# Editing a helical minibinder against a DjlA domain protein

The starting design was a 68-residue, three-helix minibinder set against the co-chaperone DjlA N-terminal domain-containing protein from Hyphomicrobiales, of which the sequence below may be a single domain. All structures and binding effects here were computed, not measured.

Target: MFQQLKTFLNNLTGHDDAPHFKDTDPRLAAAALLVHTISIDGIIAEEEKVKLQGVLKRKYQLSDEDTSELIDEANAADKEAVDLYSFTSILKRNLDEEERLDILAMIWDLVYADGVVHEFEDNLVWRIAELLGISTRDRMIMKKRAEKLSR

Starting design: SLEIKLKMLKIVIDLLKKLLKEFGVNSPYFKRAEKEYKKAEKNPNERSIRKVVRALYRVLDELEEKAQ

Predicted starting complex, target first:
């Protein structure tokens, strides 16, 4: 019965619509953090969406279609989340320290791209870094790097 | 047509609602499917329909696991 319903749904759309990203996939958790940092009232500006697509596609070597699915699923997960802990805990369980620093670097690329560092955005990035277990030293190095690039 | 697809999706949603109640499953993906269905109803397009289908697919995965 359940497989027959799955087949019906696929025939309805003409695609294999099985989710490519499981709910525990670290790529989904990382995308949800990125969505959270650039979303304003649940809305992502088109310019920010284009940047997000490029960053995720390059990092995870995804097709345009899979990148679009990843962002859609991340946006839904972010809207359903009560806090960031569910996302950061998945990343801490599945990624080493260097890989977690890569996540923070992606966040900075999106947040600091216009060369202006707002206090709210800086506080959010510090909170995410803390939840990811990134050392204070590495946070300061990454902040100085971001400030230098914004000039 | 997009309208026919939405009618068929509503039938699946109503069926899964009954099955979730029978299995005693409280699914966050079913709530997502209902929200996405309402959005697709207001602005029908292929992308919004695929969001509904992906959410329903996750509900089916949950029901299959419980049925084992």
């Amino acid at each position: 019965m359940f497989q027959q319903l799955k087949t019906f749904l696929n025939n309805l759309t003409g695609h294999d619509d099985a989710p490519h990203f499981k709910d525990t996939d670290p790529r989904l958790a990382a995308a949800a953090l990125l969505v959270h940092t650039i979303s304003i009232d649940g809305i992502i500006a088109e310019e920010e969406k284009v940047k997000l697509q490029g960053v995720l596609k390059r990092k995870y070597q995804l097709s345009d279609e899979d990148t679009s699915e990843l962002i859609d699923e991340a946006n839904a997960a972010d809207k359903e989340a009560v806090d960031l802990y569910s996302f950061t805990s998945i990343l801490k369980r599945n990624l080493d320290e260097e890989e977690r620093l890569d996540i923070l670097a992606m966040i900075w690329d999106l947040v600091y791209a216009d060369g202006v560092v707002h206090e709210f955005e800086d506080n959010l990035v510090w909170r995410i870094a803390e939840l990811l277990g990134i050392s204070t030293r590495d946070r300061m190095i990454m902040k100085k790097r971001a400030e230098k690039l914004s000039r | 047509s997009l309208e026919i697809k939405l009618k068929m999706l509503k039938i699946v949603i109503d069926l899964l609602k009954k099955l979730l109640k029978e299995f005693g499953v409280n699914s966050p993906y079913f709530k997502r499917a209902e929200k996405e269905y309402k959005k697709a109803e207001k602005n029908p397009n292929e992308r919004s329909i695929r969001k509904v289908v992906r959410a329903l697919y996750r509900v089916l995965d949950e029901l299959e696991e419980k049925a084992q």

Binder helices 1 and 3 cradled the target's N-terminal helix, with M8, V12, L15, L56, L60 and L63 covering a hydrophobic stripe formed by target F2, L5, F8, L9 and L12. Binder Y57 and R58 lay against the following loop, around target P19. Alongside, binder R32, R47, R54 and R58 formed salt bridges with an acidic patch comprising target D72, E73 and E80.

Each step edited the parent sequence, meaning the best binder so far, and was compared with it.

## Step 1

K5S+L16Y+D61E was predicted to diminish binding. Y16 made firmer contact with target L5, but the short S5 nearly lost touch with target L12, and E61 did not keep the aspartate's salt bridge to target K6. Those losses may have outweighed the new packing. The starting design remained the parent sequence.

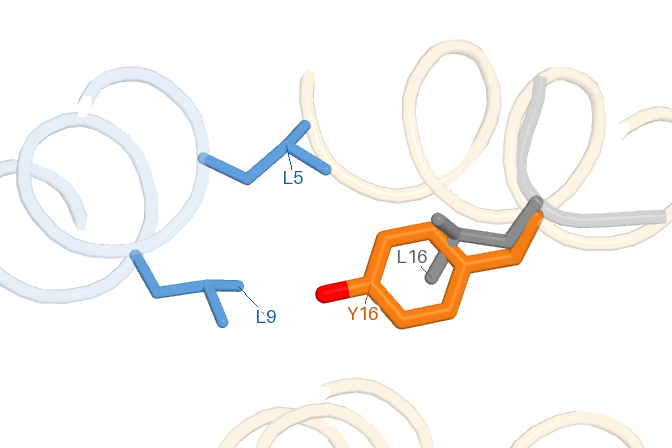
L16Y beside target L5 and L9, with the old side chain gray, the new one orange and target residues blue. Throughout, dashed lines are the polar contacts of just the one model drawn; the text counts only contacts that most of the models share.

## Step 2

Predicted affinity was lower with F23Y+Y57L+L60I. Position 23 still only grazed target F2, and I60 kept the leucine's partners. L57, however, lay against target K6 and L9 and no longer reached D17, A18 or P19, suggesting that leucine was too short to span helix and loop.

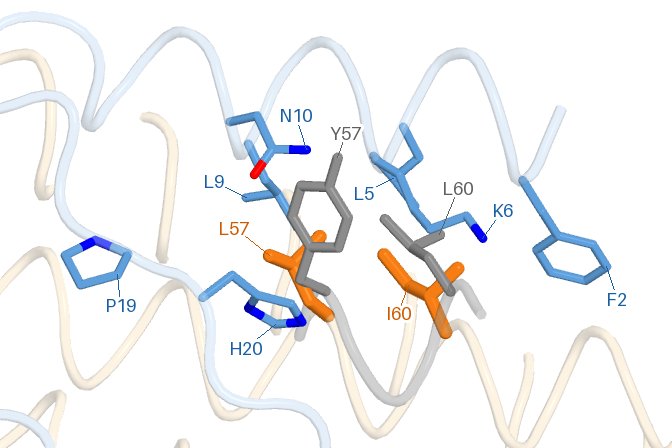
Y57L and L60I among target F2, L5, K6, L9 and P19.

## Step 3

L19I+L56M+L60E was predicted to be deleterious. M56 preserved the contact with target L9, but I19 let go of target M1 and E60 lost target F2. A carboxylate is costly to strip of water, so glutamate probably suited this hydrophobic stripe poorly.

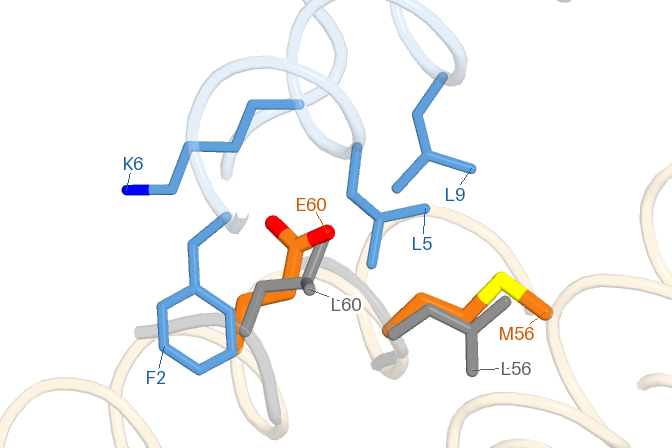
L60E and L56M facing target F2, L5, K6 and L9.

## Step 4

L19F+R58M+L60P was predicted to diminish binding sharply. No reliable binding mode emerged. In the parent sequence, R58 hydrogen-bonded to the backbone of target F21 and paired with target E73, which methionine cannot reproduce. Proline may also have distorted helix 3 where L60 had met the target.

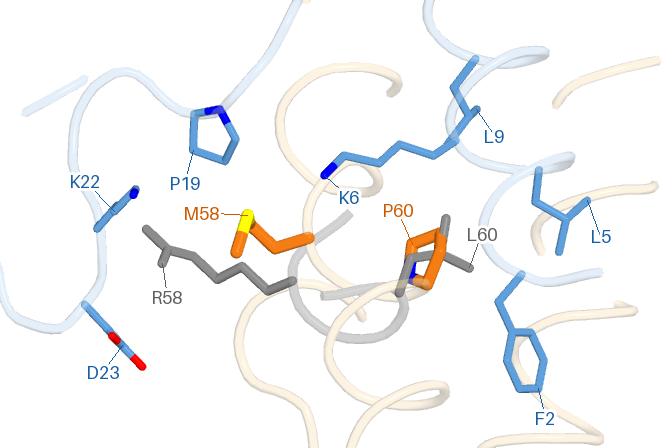
L60P and R58M with target F2, L5, K6, P19 and D23.

## Step 5

With L19I+R32T+K51R, predicted affinity was much lower, and the binder's placement became uncertain. R32 had bridged target E73 and E80, and a short, neutral threonine plausibly released helix 2 from that patch. The accompanying edits, facing target M1 and D72, could also have contributed.

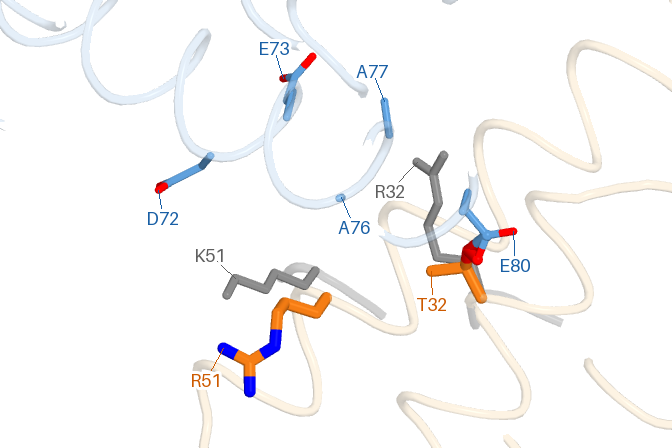
R32T and K51R opposite target D72, E73, A76 and E80.

## Step 6

M8G+R47K+D61E was predicted to boost binding, and all three edits entered the parent sequence. K47 retained the salt bridge to target D72, though close to the positive target K49. G8 gave up most of the packing against target F8 and L12, and E61 lost the bridge to target K6, while binder V12 gained contact with target L9. These changes do not readily explain the improvement, and D61E had also appeared in the unfavorable step 1.

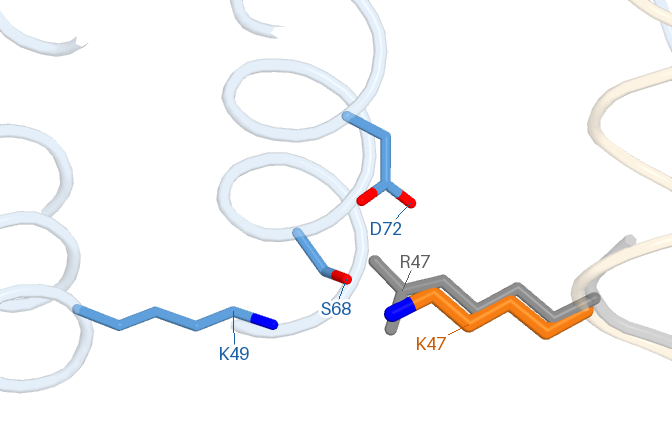
R47K near target K49, S68 and D72.

## Step 7

L19Q+L60W+L63K was predicted to be beneficial, and this variant became the parent sequence. Q19 stayed against target M1, W60 covered target F2, L5 and K6, and both hydrogen-bonded to the backbone of F2. K63 kept the leucine's contact with that residue, which binder L16 and F23 now joined. Amide and indole side chains can donate hydrogen bonds where leucine cannot, so the set probably enclosed the target's N-terminus better, though no single edit can be credited.

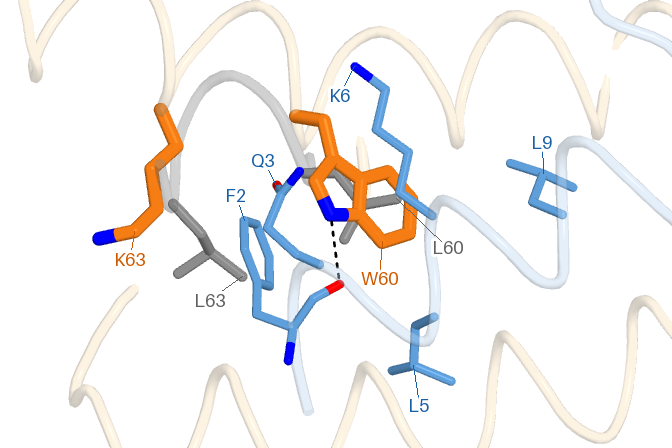
L60W and L63K beside target F2, Q3, L5 and K6.

## Step 8

Q19F+R32K+Y57Q was predicted to be strongly deleterious, leaving no well-defined complex. Phenylalanine cannot supply Q19's hydrogen bond, and lysine has less reach than arginine. By this point Y57 lay across target L9, N10, D17, A18 and P19 and hydrogen-bonded to N10, a broad footprint that glutamine was unlikely to fill.

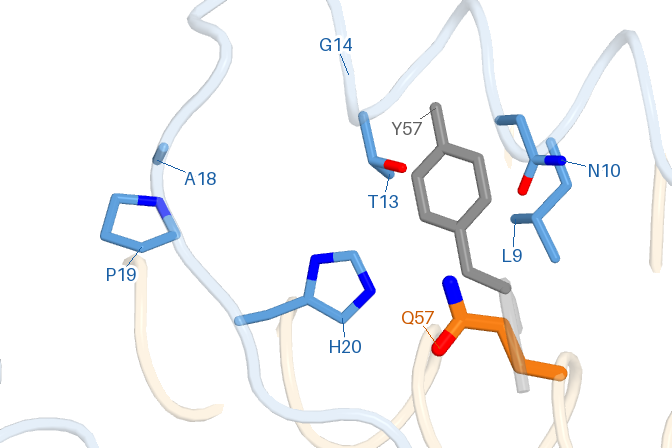
Y57Q among target L9, N10, T13, A18 and P19.

## Step 9

For V53I+R54K+E64D, predicted affinity was far lower. I53 kept the valine's partners, but K54 bridged target E69 and E73 instead of D72 and E73, and the shorter D64 lost its bridge to target K6. Binder R32 also lost its pairing with target E73 and E80. These conservative edits apparently upset a network that depended on geometry as well as charge.

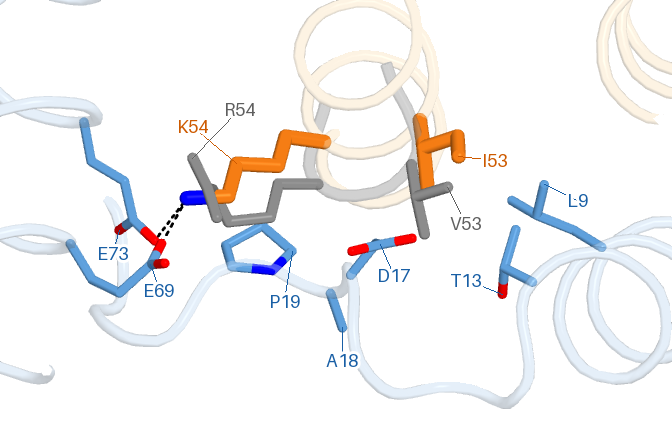
R54K and V53I with target T13, D17, P19, E69 and E73.

## Step 10

F23L+L56V+Y57V was predicted to diminish binding greatly, and the binder could not be placed reliably. Each edit shrank a side chain touching the target: F23 at target F2, L56 at target L9, and Y57 between helix and loop. The interface was probably left underfilled, and valine is also a relatively poor helix former.

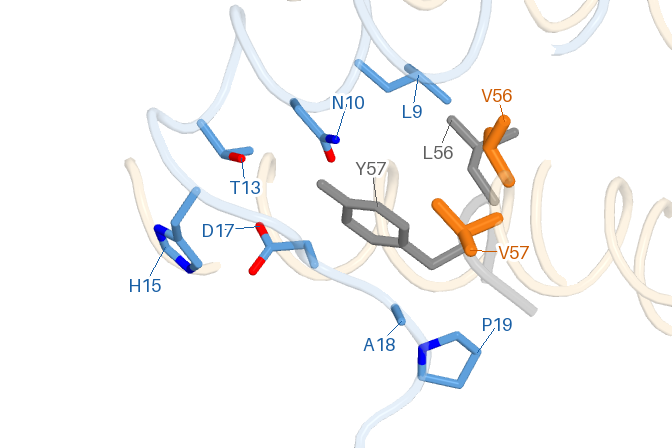
Y57V and L56V near target L9, N10, D17 and P19.

## Step 11

Q19L+R58Y+W60I gave much lower predicted affinity, without a dependable docking arrangement. All three original side chains had hydrogen-bonded to the target backbone, Q19 and W60 at F2 and R58 at F21. Leucine and isoleucine cannot do so, and tyrosine offers no charge to target E73, so the loss of polar anchors is a likely cause.

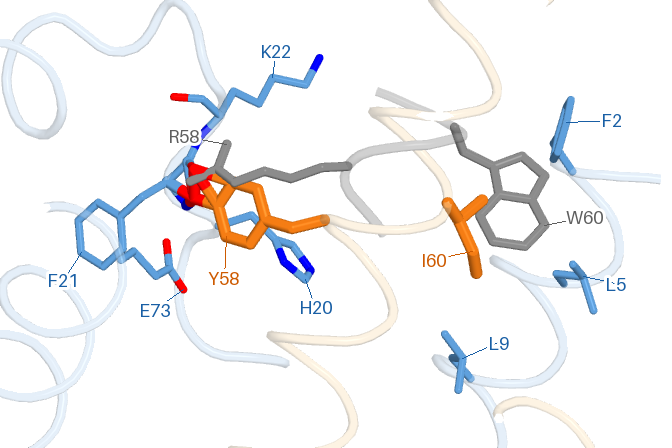
R58Y and W60I beside target F2, L5, F21 and E73.

## Step 12

P28R+W60F+K63Q was predicted to be neutral, so the parent sequence was retained. R28 added a salt bridge to target E80, and Q63 still touched target F2. F60 lost the indole's hydrogen bond but kept its packing and extended to target L9. Gains and losses may have cancelled; in this combination, at least, another aromatic ring was tolerated at position 60.

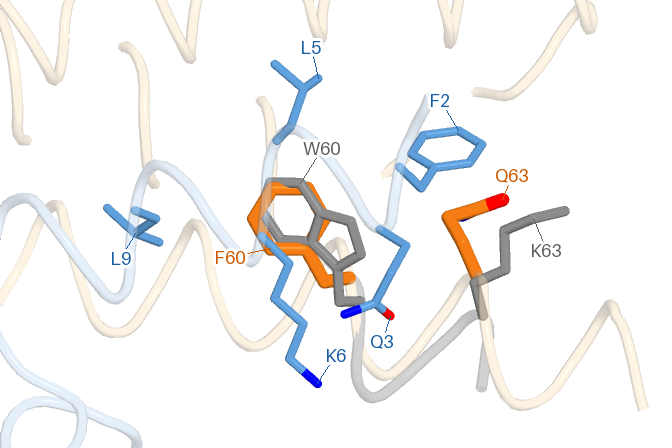
W60F and K63Q against target F2, L5, K6 and L9.

## Step 13

R32E+R58G+K63F was predicted to be highly deleterious. The complex was too uncertain for new contacts to be read. Both arginines had paired with target E73; replacing one with an acid probably introduced repulsion, while glycine removed the other side chain entirely. Any effect of F63 could not be separated out.

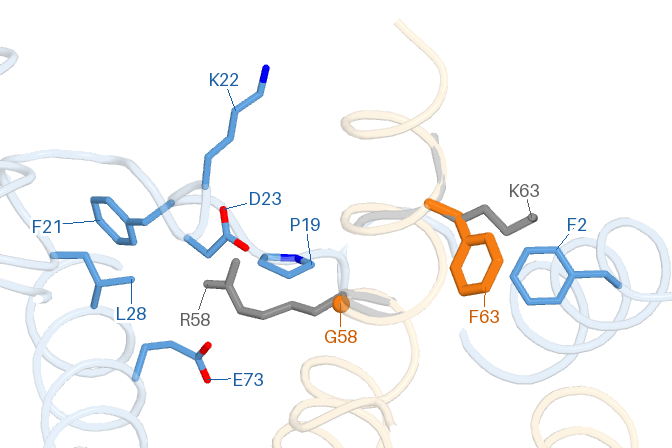
R58G and K63F, with the variant laid onto the parent sequence's pose, near target F2, P19, F21 and E73.

## Step 14

Predicted affinity dropped steeply with R50G+L56F+E61T, and no clear binding mode remained. R50 had rested against target D17, L56 against target L9, and E61 against target K22. Glycine and threonine may have weakened helix 3, or phenylalanine may have crowded its site, but the old contacts do not settle the cause.

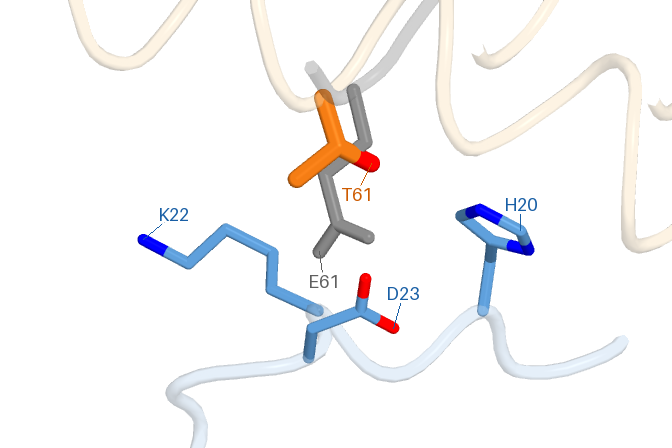
E61T next to target H20, K22 and D23.

## Step 15

V12D+L56N+R58F was predicted to diminish binding severely, with no trustworthy placement. V12 and L56 had covered target F8 and L9, so their replacements would bring polar groups onto a greasy surface. Phenylalanine at 58 posed the reverse problem, removing a charge that had faced target E73. Either mismatch could have mattered.

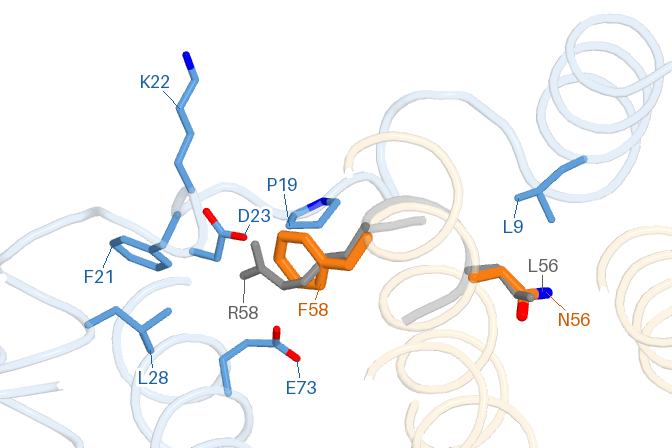
R58F and L56N, with the variant superimposed on the parent sequence's pose, beside target L9, P19, F21 and E73.

## Step 16

L16Q+K51Q+R58Q left predicted affinity far lower and the binder's position unresolved. L16 had contacted target F2 and L5, while K51 and R58 sat against target D72 and E73. Glutamine is neither hydrophobic nor charged, so it presumably served both surfaces poorly.

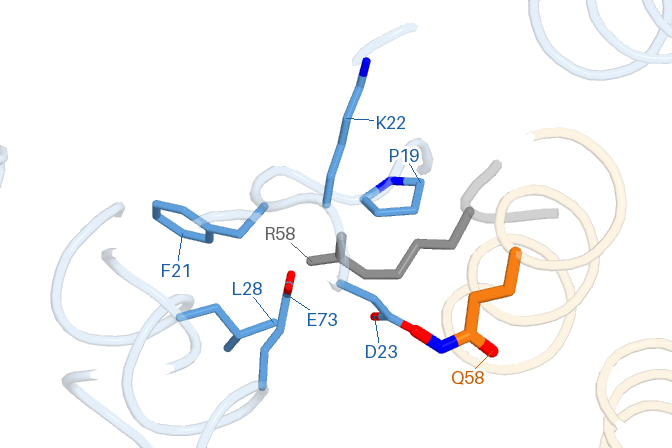
R58Q among target P19, F21, D23 and E73.

## Step 17

V53I+R54Y+R58Q was predicted to be markedly deleterious, and no convincing complex formed. I53 had preserved its local contacts in step 9, so suspicion falls more on the loss of the arginines, which had tied helix 3 to target D72 and E73 while both touching target P19.

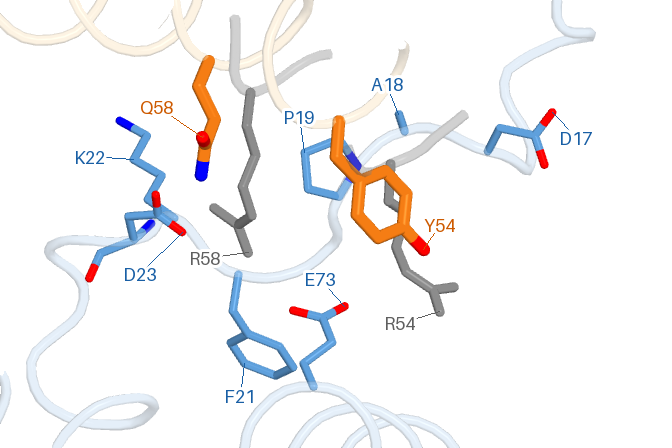
R54Y and R58Q facing target P19, F21, D23 and E73.

## Step 18

With Y29M+K51R+Y57W, predicted affinity was much lower and the docking ambiguous. Y29 had hydrogen-bonded to target D23, and Y57 to target N10. Both hydroxyls disappeared, and the larger indole may have fitted badly beside the loop. K51R kept its charge but, as in step 5, could not be judged alone.

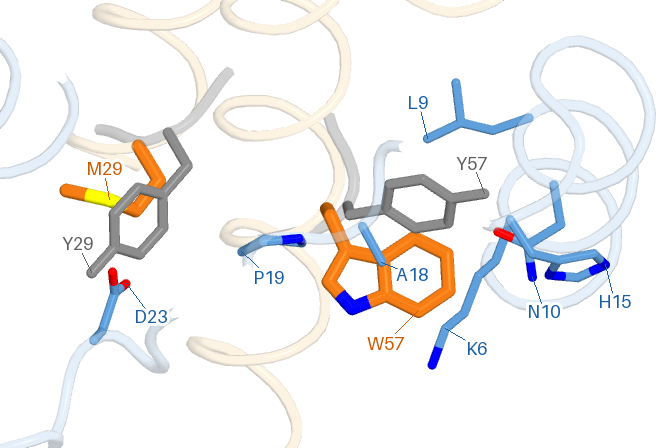
Y57W and Y29M with target L9, N10, P19 and D23.

## Step 19

R58Y+V59A+W60I was predicted to diminish binding substantially, leaving no credible bound arrangement. V59 and W60 had both lain against target F2, and smaller side chains probably loosened that enclosure. Meanwhile, tyrosine could not replace R58's salt bridge to target E73.

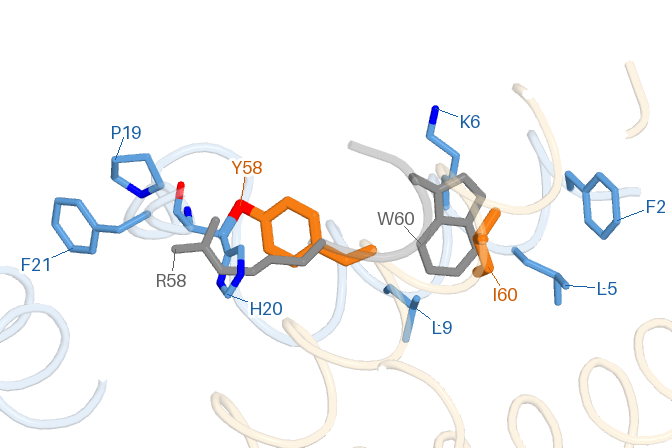
R58Y and W60I near target F2, L5, K6, P19 and F21.

## The final design and what the target wants

The best design came from step 7 and carried M8G+L19Q+R47K+L60W+D61E+L63K. Its predicted affinity was far higher than the starting design's, and its interface was modelled with confidence.

Final design: SLEIKLKGLKIVIDLLKKQLKEFGVNSPYFKRAEKEYKKAEKNPNEKSIRKVVRALYRVWEEKEEKAQ

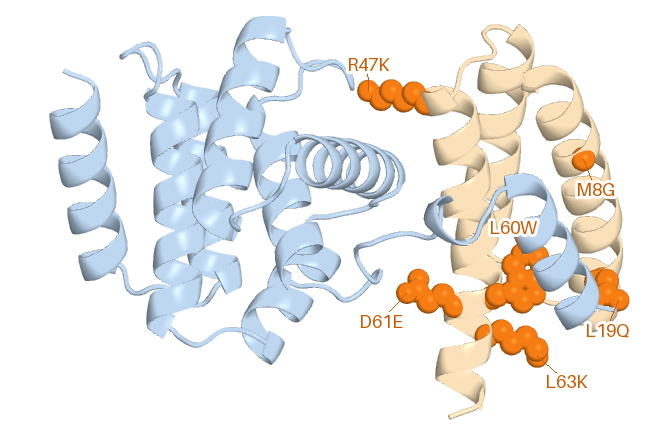
The final complex, with the target pale blue, the binder pale orange and side chains that differ from the start as orange spheres.

Along the target's N-terminal helix, the predictions favor hydrophobic binder residues at 12, 16 and 56, and an enclosure of target F2 built from Q19, F23, V59 and an aromatic at 60. Tryptophan there adds a backbone hydrogen bond, although a variant with phenylalanine fared similarly. Every variant with isoleucine, glutamate or proline at 60 had lower predicted affinity.

At the target's loop and acidic patch, the predictions favor tyrosine at binder position 57 and arginines at 32, 54 and 58, with R58 linking the loop backbone to target E73. Every set that replaced one of these was predicted to be deleterious, even when it preserved charge or aromaticity. Binder positions 8, 47 and 63 appeared more permissive.

Because edits always came in groups, these preferences remain inferences. Taken together, they argue against shrinking the central aromatics, burying acids on the hydrophobic stripe, and removing or reversing the positive charges facing target D72, E73 and E80.